# Side-chain swaps in a minibinder against Culp7

The surface covered by the binder on Culp7, a probable carboxylesterase from Mycobacterium tuberculosis, was a patch of helices and loops beside residues from the target's strands. All structures and outcomes here were computed, so they are plausible predictions that no measurement has confirmed.

Target sequence: MAPGSHLVLAASEDCSSTHCVSQVGAKSLGVYAVNYPASNDFASSDFPKTVIDGIRDAGSHIQSMAMSCPQTRQVLGGYSQGAAVAGYVTSAVVPPAVPVQAVPAPMAPEVANHVAAVTLFGAPSAQFLGQYGAPPIAIGPLYQPKTLQLCADGDSICGDGNSPVAHGLYAVNGMVGQGANFAASRL

Starting binder, 86 residues: MSERKKRKIRIRALFVGPGGFLFEFEPEPPVDSYNEEDIKEIYEKARKFYEEVDRSKLSPEARELLEEMIEEFEEEMKEILEEMRQ

Modelled complex:
């Protein structure tokens, strides 16, 4: 289980390595849940490792899909820690102050042609990440125009609010719907 | 009341746009637990959201799924609230 760290790669065409998800609509959609040892605790000493594992797994899967299924339009979605992974994996640079051997190199620029949209919910702010020694998320220029970042009013993880509940309400505050519409318009 | 086990609160959303997406979240925030007041707030906000879904825009299959989601949500929230009051 990956609580608080959901990171999902959805594609408009199913490939053999992709999990299927219940779908309502006209298009075939495959889902890959990024495989990494997610942590419930951003303060954990394992936090850098779990994020790095997520970057590696997501990046490997995105690139493998681009090679194996070049007609597939990919959507990268992430919540909380998974949103951080999604932001880091779409960066054009290795984050500063991180050992270069510890993180994968940025994906080749051509891979961005296979990603139609990135939707991020509750991505930790630079201030929040700084409390735990993590570098700020720097989304790469090829992904910026296709990335929607959503921060619930009152969310203390992505914003400056004080509501612990706000970070848990993306499913029912309209923002998951907003992200779904954004992604659908780009498939 | 002491925290015995983490509980999952399953709040699922049904969105039918041009692409017909269904997104499901299990909102387990980094905080390991909610108190009773938090749970009541989650319940009221989610119930209001479900009531406001425009069912006329849903296929028959999506309407059936929505009703199943609401029934599961109501049953789970009832159980959580009953446990917290003991």
């Amino acid at each position: 289980m990956a609580p608080g760290s959901h990171l999902v790669l959805a594609a408009s065409e199913d490939c053999s390595s992709t999990h299927c998800v219940s779908q309502v609509g006209a298009k075939s959609l495959g889902v890959y849940a990024v495989n990494y040892p997610a942590s419930n605790d951003f303060a954990s000493s394992d936090f850098p490792k779990t994020v790095i594992d997520g970057i590696r797994d997501a990046g490997s899967h995105i690139q493998s899909m681009a090679m194996s299924c070049p007609q597939t339009r990919q959507v990268l979605g992430g919540y909380s820690q998974g949103a951080a992974v999604a932001g880091y994996v779409t960066s054009a640079v290795v984050p500063p102050a991180v050992p270069v051997q510890a993180v994968p190199a940025p994906m080749a620029p051509e891979v961005a042609n296979h990603v139609a949209a990135v939707t991020l919910f509750g991505a930790p702010s630079a201030q929040f990440l700084g409390q735990y020694g993590a570098p700020p998320i720097a989304i790469g220029p090829l992904y910026q125009p296709k990335t929607l970042q959503l921060c619930a009013d009152g969310d203390s993880i992505c914003g400056d609010g004080n509501s612990p509940v706000a970070h848990g309400l993306y499913a029912v505050n309209g923002m998951v719907g907003q992200g779904a519409n954004f992604a659908a318009s780009r498939l | 009341m002491s925290e015995r086990k983490k509980r999952k609160i399953r709040i699922r959303a049904l969105f039918v746009g041009p692409g017909g997406f269904l997104f499901e979240f299990e909102p387990e925030p980094p905080v390991d637990s909610y108190n009773e007041e938090d749970i009541k707030e989650i319940y009221e906000k989610a119930r209001k959201f479900y009531e406001e879904v425009d069912r006329s825009k849903l296929s028959p299959e999506a309407r059936e799924l929505l009703e199943e989601m609401i029934e599961e949500f109501e049953e789970e929230m009832k159980e959580i609230l009953e446990e917290m009051r003991q």

Each mutant was made from, and compared with, the parent sequence, meaning the best design up to that point. Swaps were always in the binder.

## 1. Positions 26, 33 and 40

With glutamine in place of Glu26, leucine in place of Ser33 and glutamate in place of Lys40, the mutant underperformed in silico. Neither it nor the starting binder could be placed reliably on the target, so contacts offered no explanation.

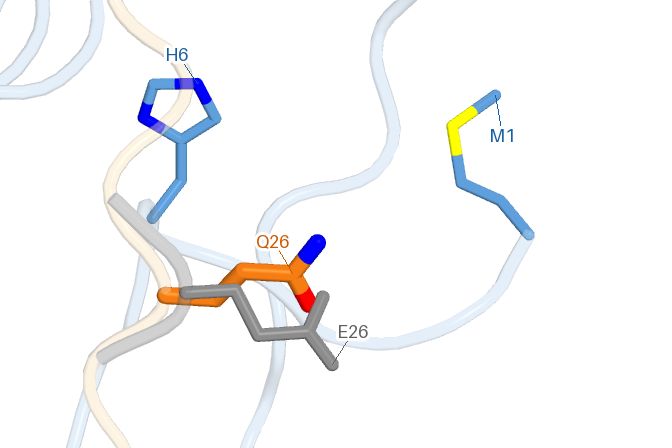
Glutamine (orange) in place of Glu26 (gray), with target Met1 and His6 (blue). Dashes in these pictures mark polar contacts in a single prediction; a bond that most other predictions lack is treated as absent in the text.

## 2. Positions 27, 29 and 49

Glutamate in place of Pro27, phenylalanine in place of Pro29 and arginine in place of Phe49 left predicted binding about the same. These changes to the second strand and first helix still gave no dependable binding position, and the starting sequence was kept.

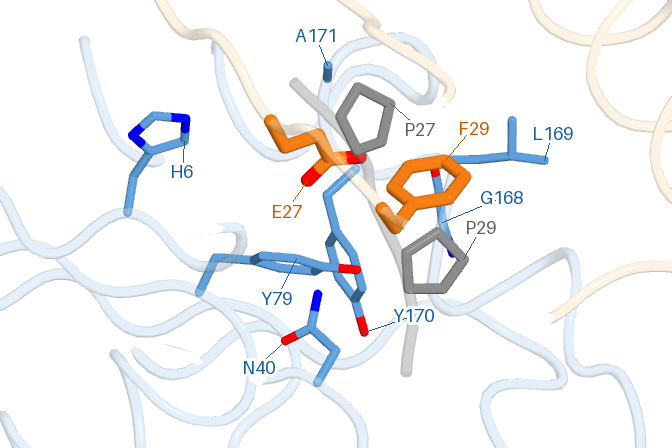
Glutamate in place of Pro27 and phenylalanine in place of Pro29, with target residues including Tyr79 and Gly168.

## 3. Positions 26, 27, 49 and 66

This mutant carried glutamine in place of both Glu26 and Pro27, tyrosine in place of Phe49 and phenylalanine in place of Leu66. It was predicted to bind more tightly and became the parent sequence.

The binder now took up a defined position. Its Gln27, on the second strand, hydrogen-bonded to target Tyr79 and to the backbone of target His167, Tyr170 and Ala171. Unlike proline, glutamine has a side chain that donates and accepts hydrogen bonds, which suits exposed backbone. Binder Tyr49 rested on target Val172, Gln26 grazed target His6, and Phe66 made no lasting contact. Gln27 seemed the likeliest contributor, but was not tested alone.

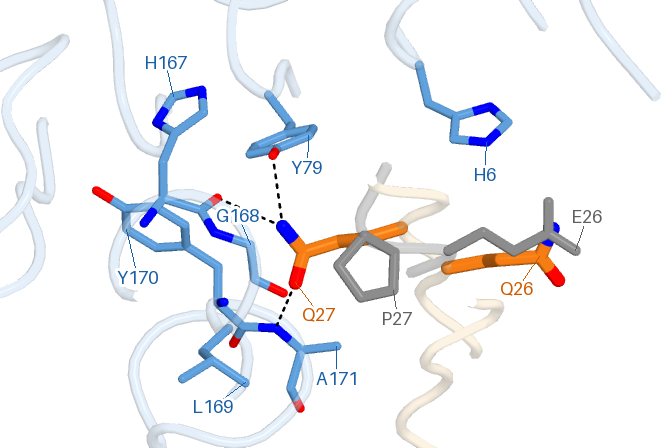
Glutamine in place of Pro27 and Glu26, with target His6, Tyr79 and His167 through Ala171.

## 4. Position 21

With aspartate in place of Phe21, the modelled interface improved greatly, and the swap was carried forward. The phenylalanine, on the second strand, had lain against target Leu29, whereas aspartate only brushed target Ser28 and Leu29. So light a contact did not explain the gain, though a small, charged side chain may have suited a partly exposed edge.

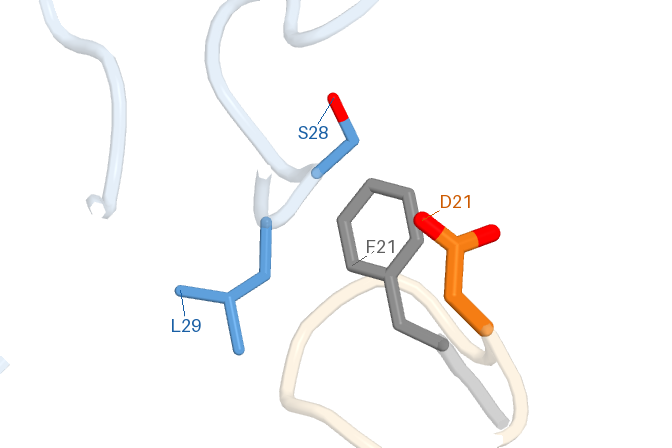
Aspartate in place of Phe21, old binder overlaid, with target Ser28 and Leu29.

## 5. Positions 21, 38 and 45

Leucine in place of Asp21, glutamate in place of Asp38 and valine in place of Lys45 made a mutant far inferior by the score. The two helix positions kept their target partners, but Leu21 met target Gln23 and Ala184, and the binder shifted, its Phe15 and Phe23 losing contacts. A hydrophobic residue at position 21 may have encouraged a poorer fit.

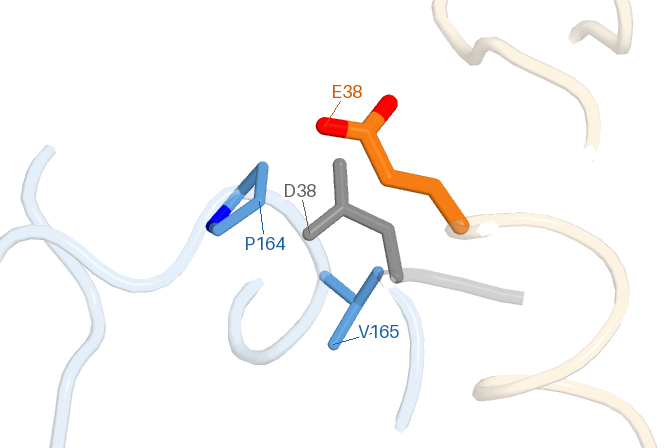
Glutamate in place of Asp38, with target Pro164 and Val165.

## 6. Position 19

Aspartate in place of Gly19 made little difference in silico and was not kept. The loop glycine had skimmed target Lys27, while aspartate sat against target Ala26. The binder shifted, and its gains, including a backbone hydrogen bond to target Val24, may have offset lost packing.

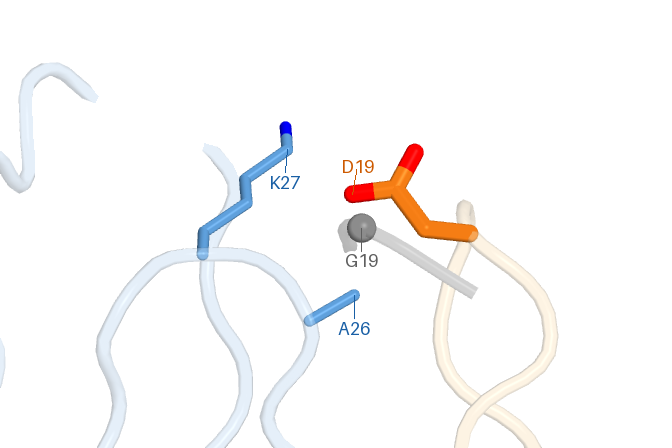
Aspartate in place of Gly19, old binder overlaid, with target Ala26 and Lys27.

## 7. Positions 15, 27, 38 and 49

The swaps were tyrosine in place of Phe15, lysine in place of Gln27, asparagine in place of Asp38 and arginine in place of Tyr49. The mutant was predicted to bind much more weakly. It sat differently, with Lys27 against target Met175 and Gln178 and the glutamine's hydrogen bonds gone. Binder positions 38 and 49 disengaged and Tyr15 scarcely reached target Ala180, so no single swap could be blamed.

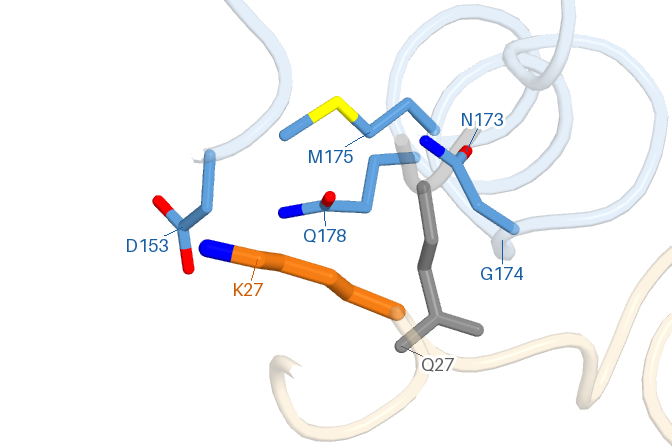
Lysine in place of Gln27, old binder overlaid, with target residues including Met175 and Gln178.

## 8. Positions 19, 24, 27 and 42

With histidine in place of Gly19, leucine in place of Glu24, serine in place of Gln27 and tryptophan in place of Ile42, the modelled interface deteriorated sharply. No reliable arrangement remained. Serine was perhaps too short to reproduce glutamine's hydrogen bonds, and tryptophan too bulky where isoleucine had fitted against target Val165 and Leu169.

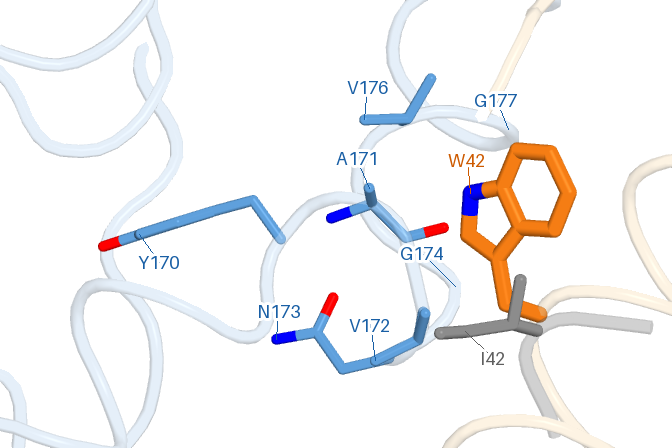
Tryptophan in place of Ile42, old binder overlaid, with target residues including Tyr170, Val172 and Val176.

## 9. Positions 11, 19, 27 and 41

A mutant with threonine in place of Ile11, glutamate in place of Gly19, leucine in place of Gln27 and tryptophan in place of Glu41 underperformed badly in silico. Its placement became uncertain. Leucine's side chain cannot form hydrogen bonds, and threonine offered less hydrophobic surface where Ile11 had met target Val172. Either could have contributed, as could the added bulk beside target Val165.

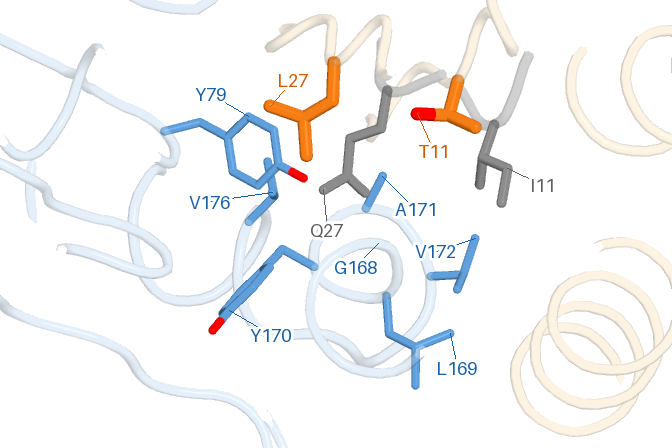
Leucine in place of Gln27 and threonine in place of Ile11, with target residues including Tyr79 and Val172.

## 10. Position 3

Arginine in place of Glu3 was about level by the score, and the parent sequence stayed. Neither residue at this loop position held on to the target, which probably explained why reversing the charge mattered so little.

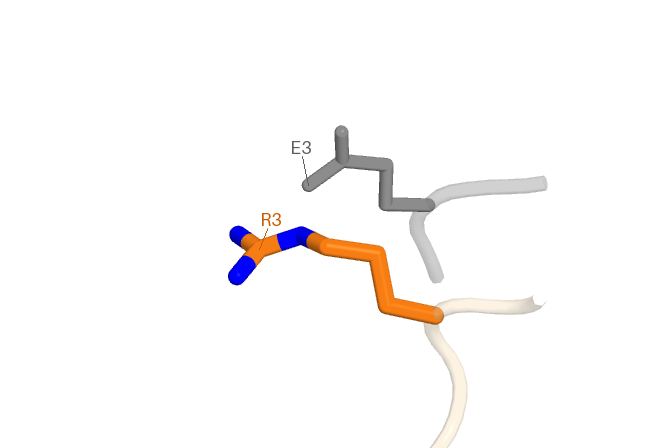
Arginine in place of Glu3, old binder overlaid, with no target residue near enough to show.

## 11. Positions 9, 21 and 38

Leucine in place of both Ile9 and Asp21, with glutamate in place of Asp38, weakened predicted binding greatly. Position 9 stayed off the interface, Leu21 nestled among target Val24, Leu29 and Ala184, and Glu38 kept target Val165 but lost Pro164. As in mutant 5, extra hydrophobic contact at position 21 accompanied a poorer result, although both mutants also carried Glu38.

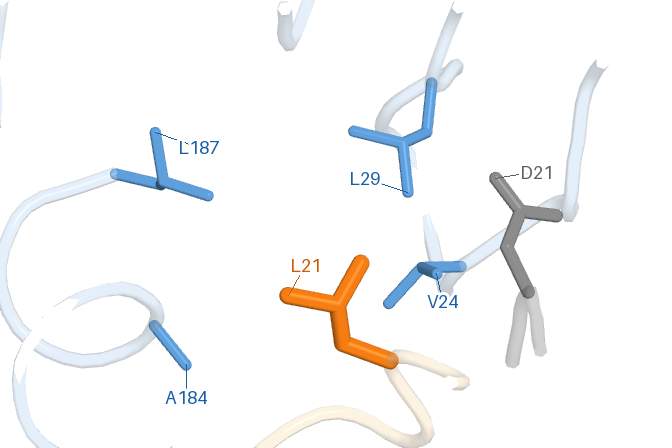
Leucine in place of Asp21, old binder overlaid, with target Val24, Leu29, Ala184 and Leu187.

## 12. Positions 18, 21, 25 and 41

This mutant combined phenylalanine in place of Pro18, valine in place of both Asp21 and Phe25, and tryptophan in place of Glu41. It was far inferior by the score and could not be positioned with confidence. Binder Phe25 had spanned target Tyr79, Tyr170, Ala171 and Val176, a surface probably too broad for valine, though the other swaps may also have hurt.

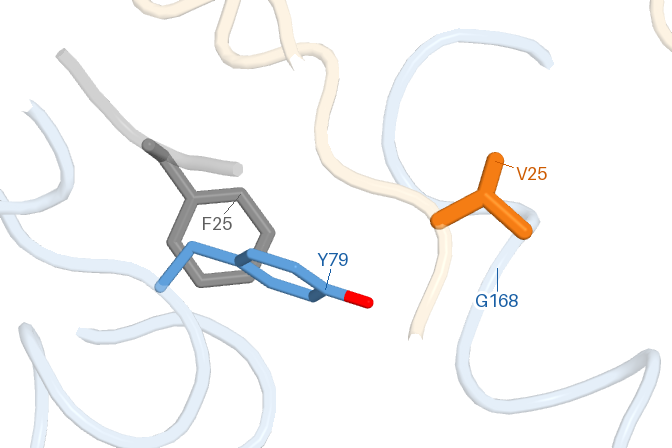
Valine in place of Phe25, old binder overlaid, with target Tyr79 and Gly168.

## 13. Positions 9, 40 and 76

With leucine in place of Ile9, glutamate in place of Lys40 and aspartate in place of Glu76, the mutant was predicted to bind more weakly. None of these positions touched the target steadily, before or after. Binder Phe15 lost target Val176 and Ala180, suggesting an indirect effect whose cause was unclear.

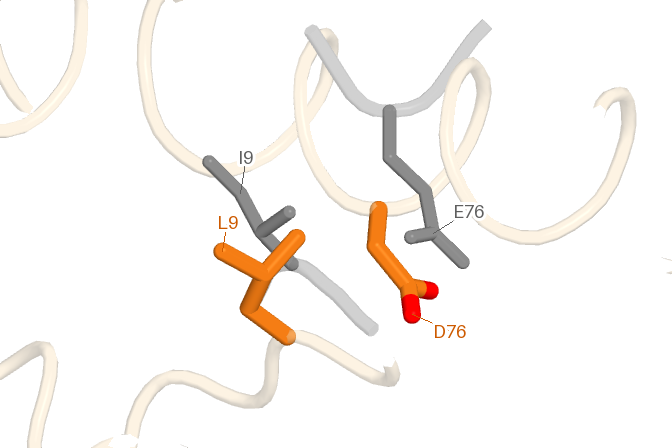
Leucine in place of Ile9 and aspartate in place of Glu76, with no target residue near enough to show.

## 14. Positions 11, 21 and 27

Given tyrosine in place of Ile11, methionine in place of Asp21 and leucine in place of Gln27, the modelled interface deteriorated severely. The binder again lacked a settled position. Losing the Gln27 amide and making position 21 hydrophobic both echoed earlier setbacks, and tyrosine may have crowded target Val172.

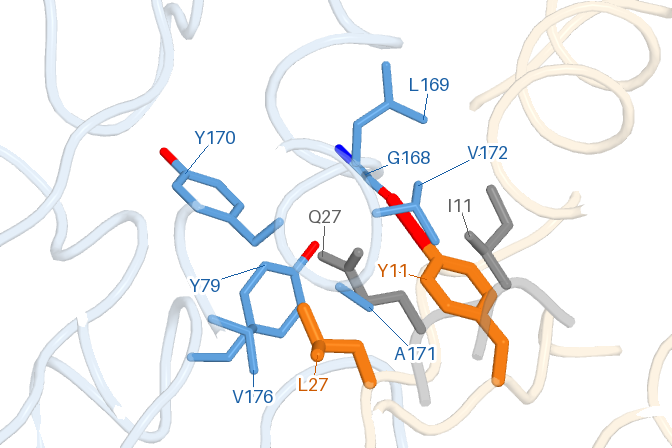
Leucine in place of Gln27 and tyrosine in place of Ile11, with target residues including Tyr79 and Val172.

## 15. Positions 3, 22 and 29

Carrying arginine in place of Glu3, threonine in place of Leu22 and leucine in place of Pro29, this mutant slightly outperformed the parent sequence in silico and replaced it. Binder Leu29 lay against target Gly168, which proline had hardly reached. Glycine leaves its backbone accessible, so a longer side chain plausibly fitted there. Binder Gln27 gained packing with target Ala171 but lost Gly168 and its hydrogen bond to His167. Arg3 had been neutral alone, and Thr22 made no lasting contact, though an indirect contribution remained possible.

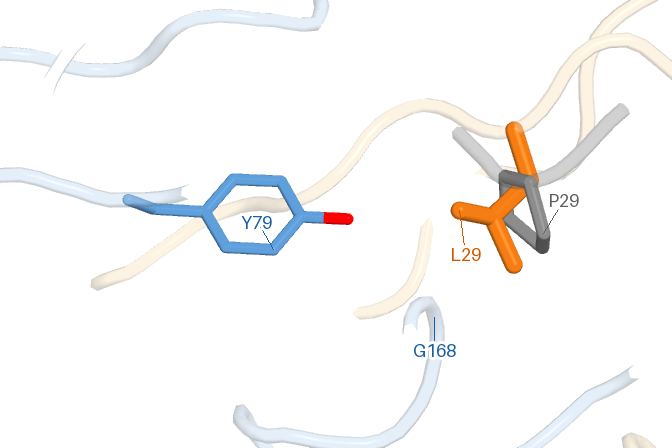
Leucine in place of Pro29, with target Tyr79 and Gly168.

## 16. Positions 15, 29, 46 and 50

Tyrosine in place of Phe15, serine in place of Leu29, phenylalanine in place of Ala46 and leucine in place of Tyr50 gave much weaker predicted binding. The binder sat differently, with hydrogen bonds from Tyr15 to target Asn181 and the Gly4 backbone, and from Ser29 to target Tyr79. Binder Ala46 and Tyr50 had both met target Val172. Leu50 lost that contact, and the bulkier Phe46 may have displaced the helix.

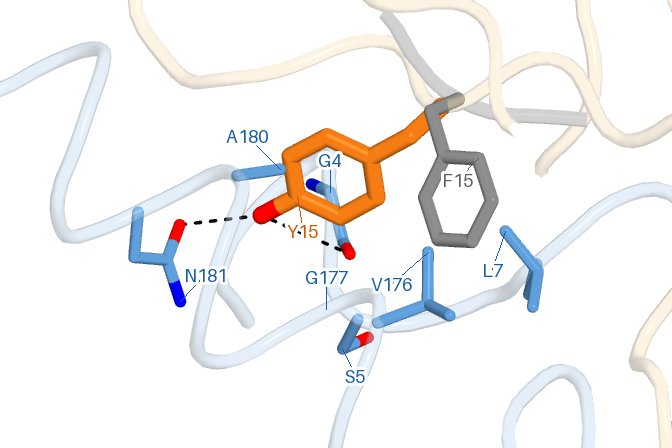
Tyrosine in place of Phe15, with target residues including Gly4, Ala180 and Asn181.

## What the predictions favored

The best design was mutant 15, far superior to the start by the score, with a confidently modelled interface. It had acquired Arg3, Asp21, Thr22, Gln26, Gln27, Leu29, Tyr49 and Phe66.

Final sequence: MSRRKKRKIRIRALFVGPGGDTFEFQQELPVDSYNEEDIKEIYEKARKYYEEVDRSKLSPEARELFEEMIEEFEEEMKEILEEMRQ

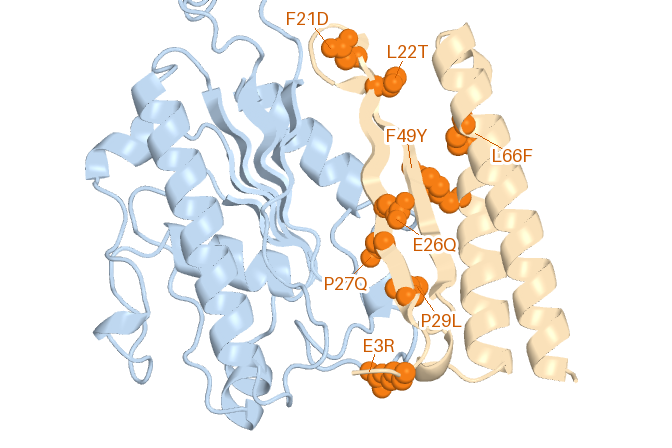
The final complex, with the target pale blue, the binder pale orange and side chains that differ from the start as orange spheres.

The predictions favored a polar anchor amid hydrophobic packing. Binder Gln27 supplied hydrogen bonds to target Tyr79 and the backbone of Tyr170 and Ala171. Aromatic rings on the binder's strands covered the neighboring surface: Phe25 on target Tyr79, Ala171 and Val176, Phe15 on target Val176, Gly177 and Ala180, and Phe23 on target Leu29. The binder's Ile11, small Ala46, and aromatic Tyr49 and Tyr50 surrounded target Val172, while its Asp38, Glu41, Ile42 and Lys45 lay along target Pro164, Val165 and Leu169.

The clearest single preference was for aspartate over phenylalanine at binder position 21, and leucine at position 29 may have added a little. On the evidence of combined swaps, the predictions favored avoiding hydrophobic residues at binder position 21, any replacement of Gln27, a smaller side chain at 25, and large rings at 41, 42 or 46.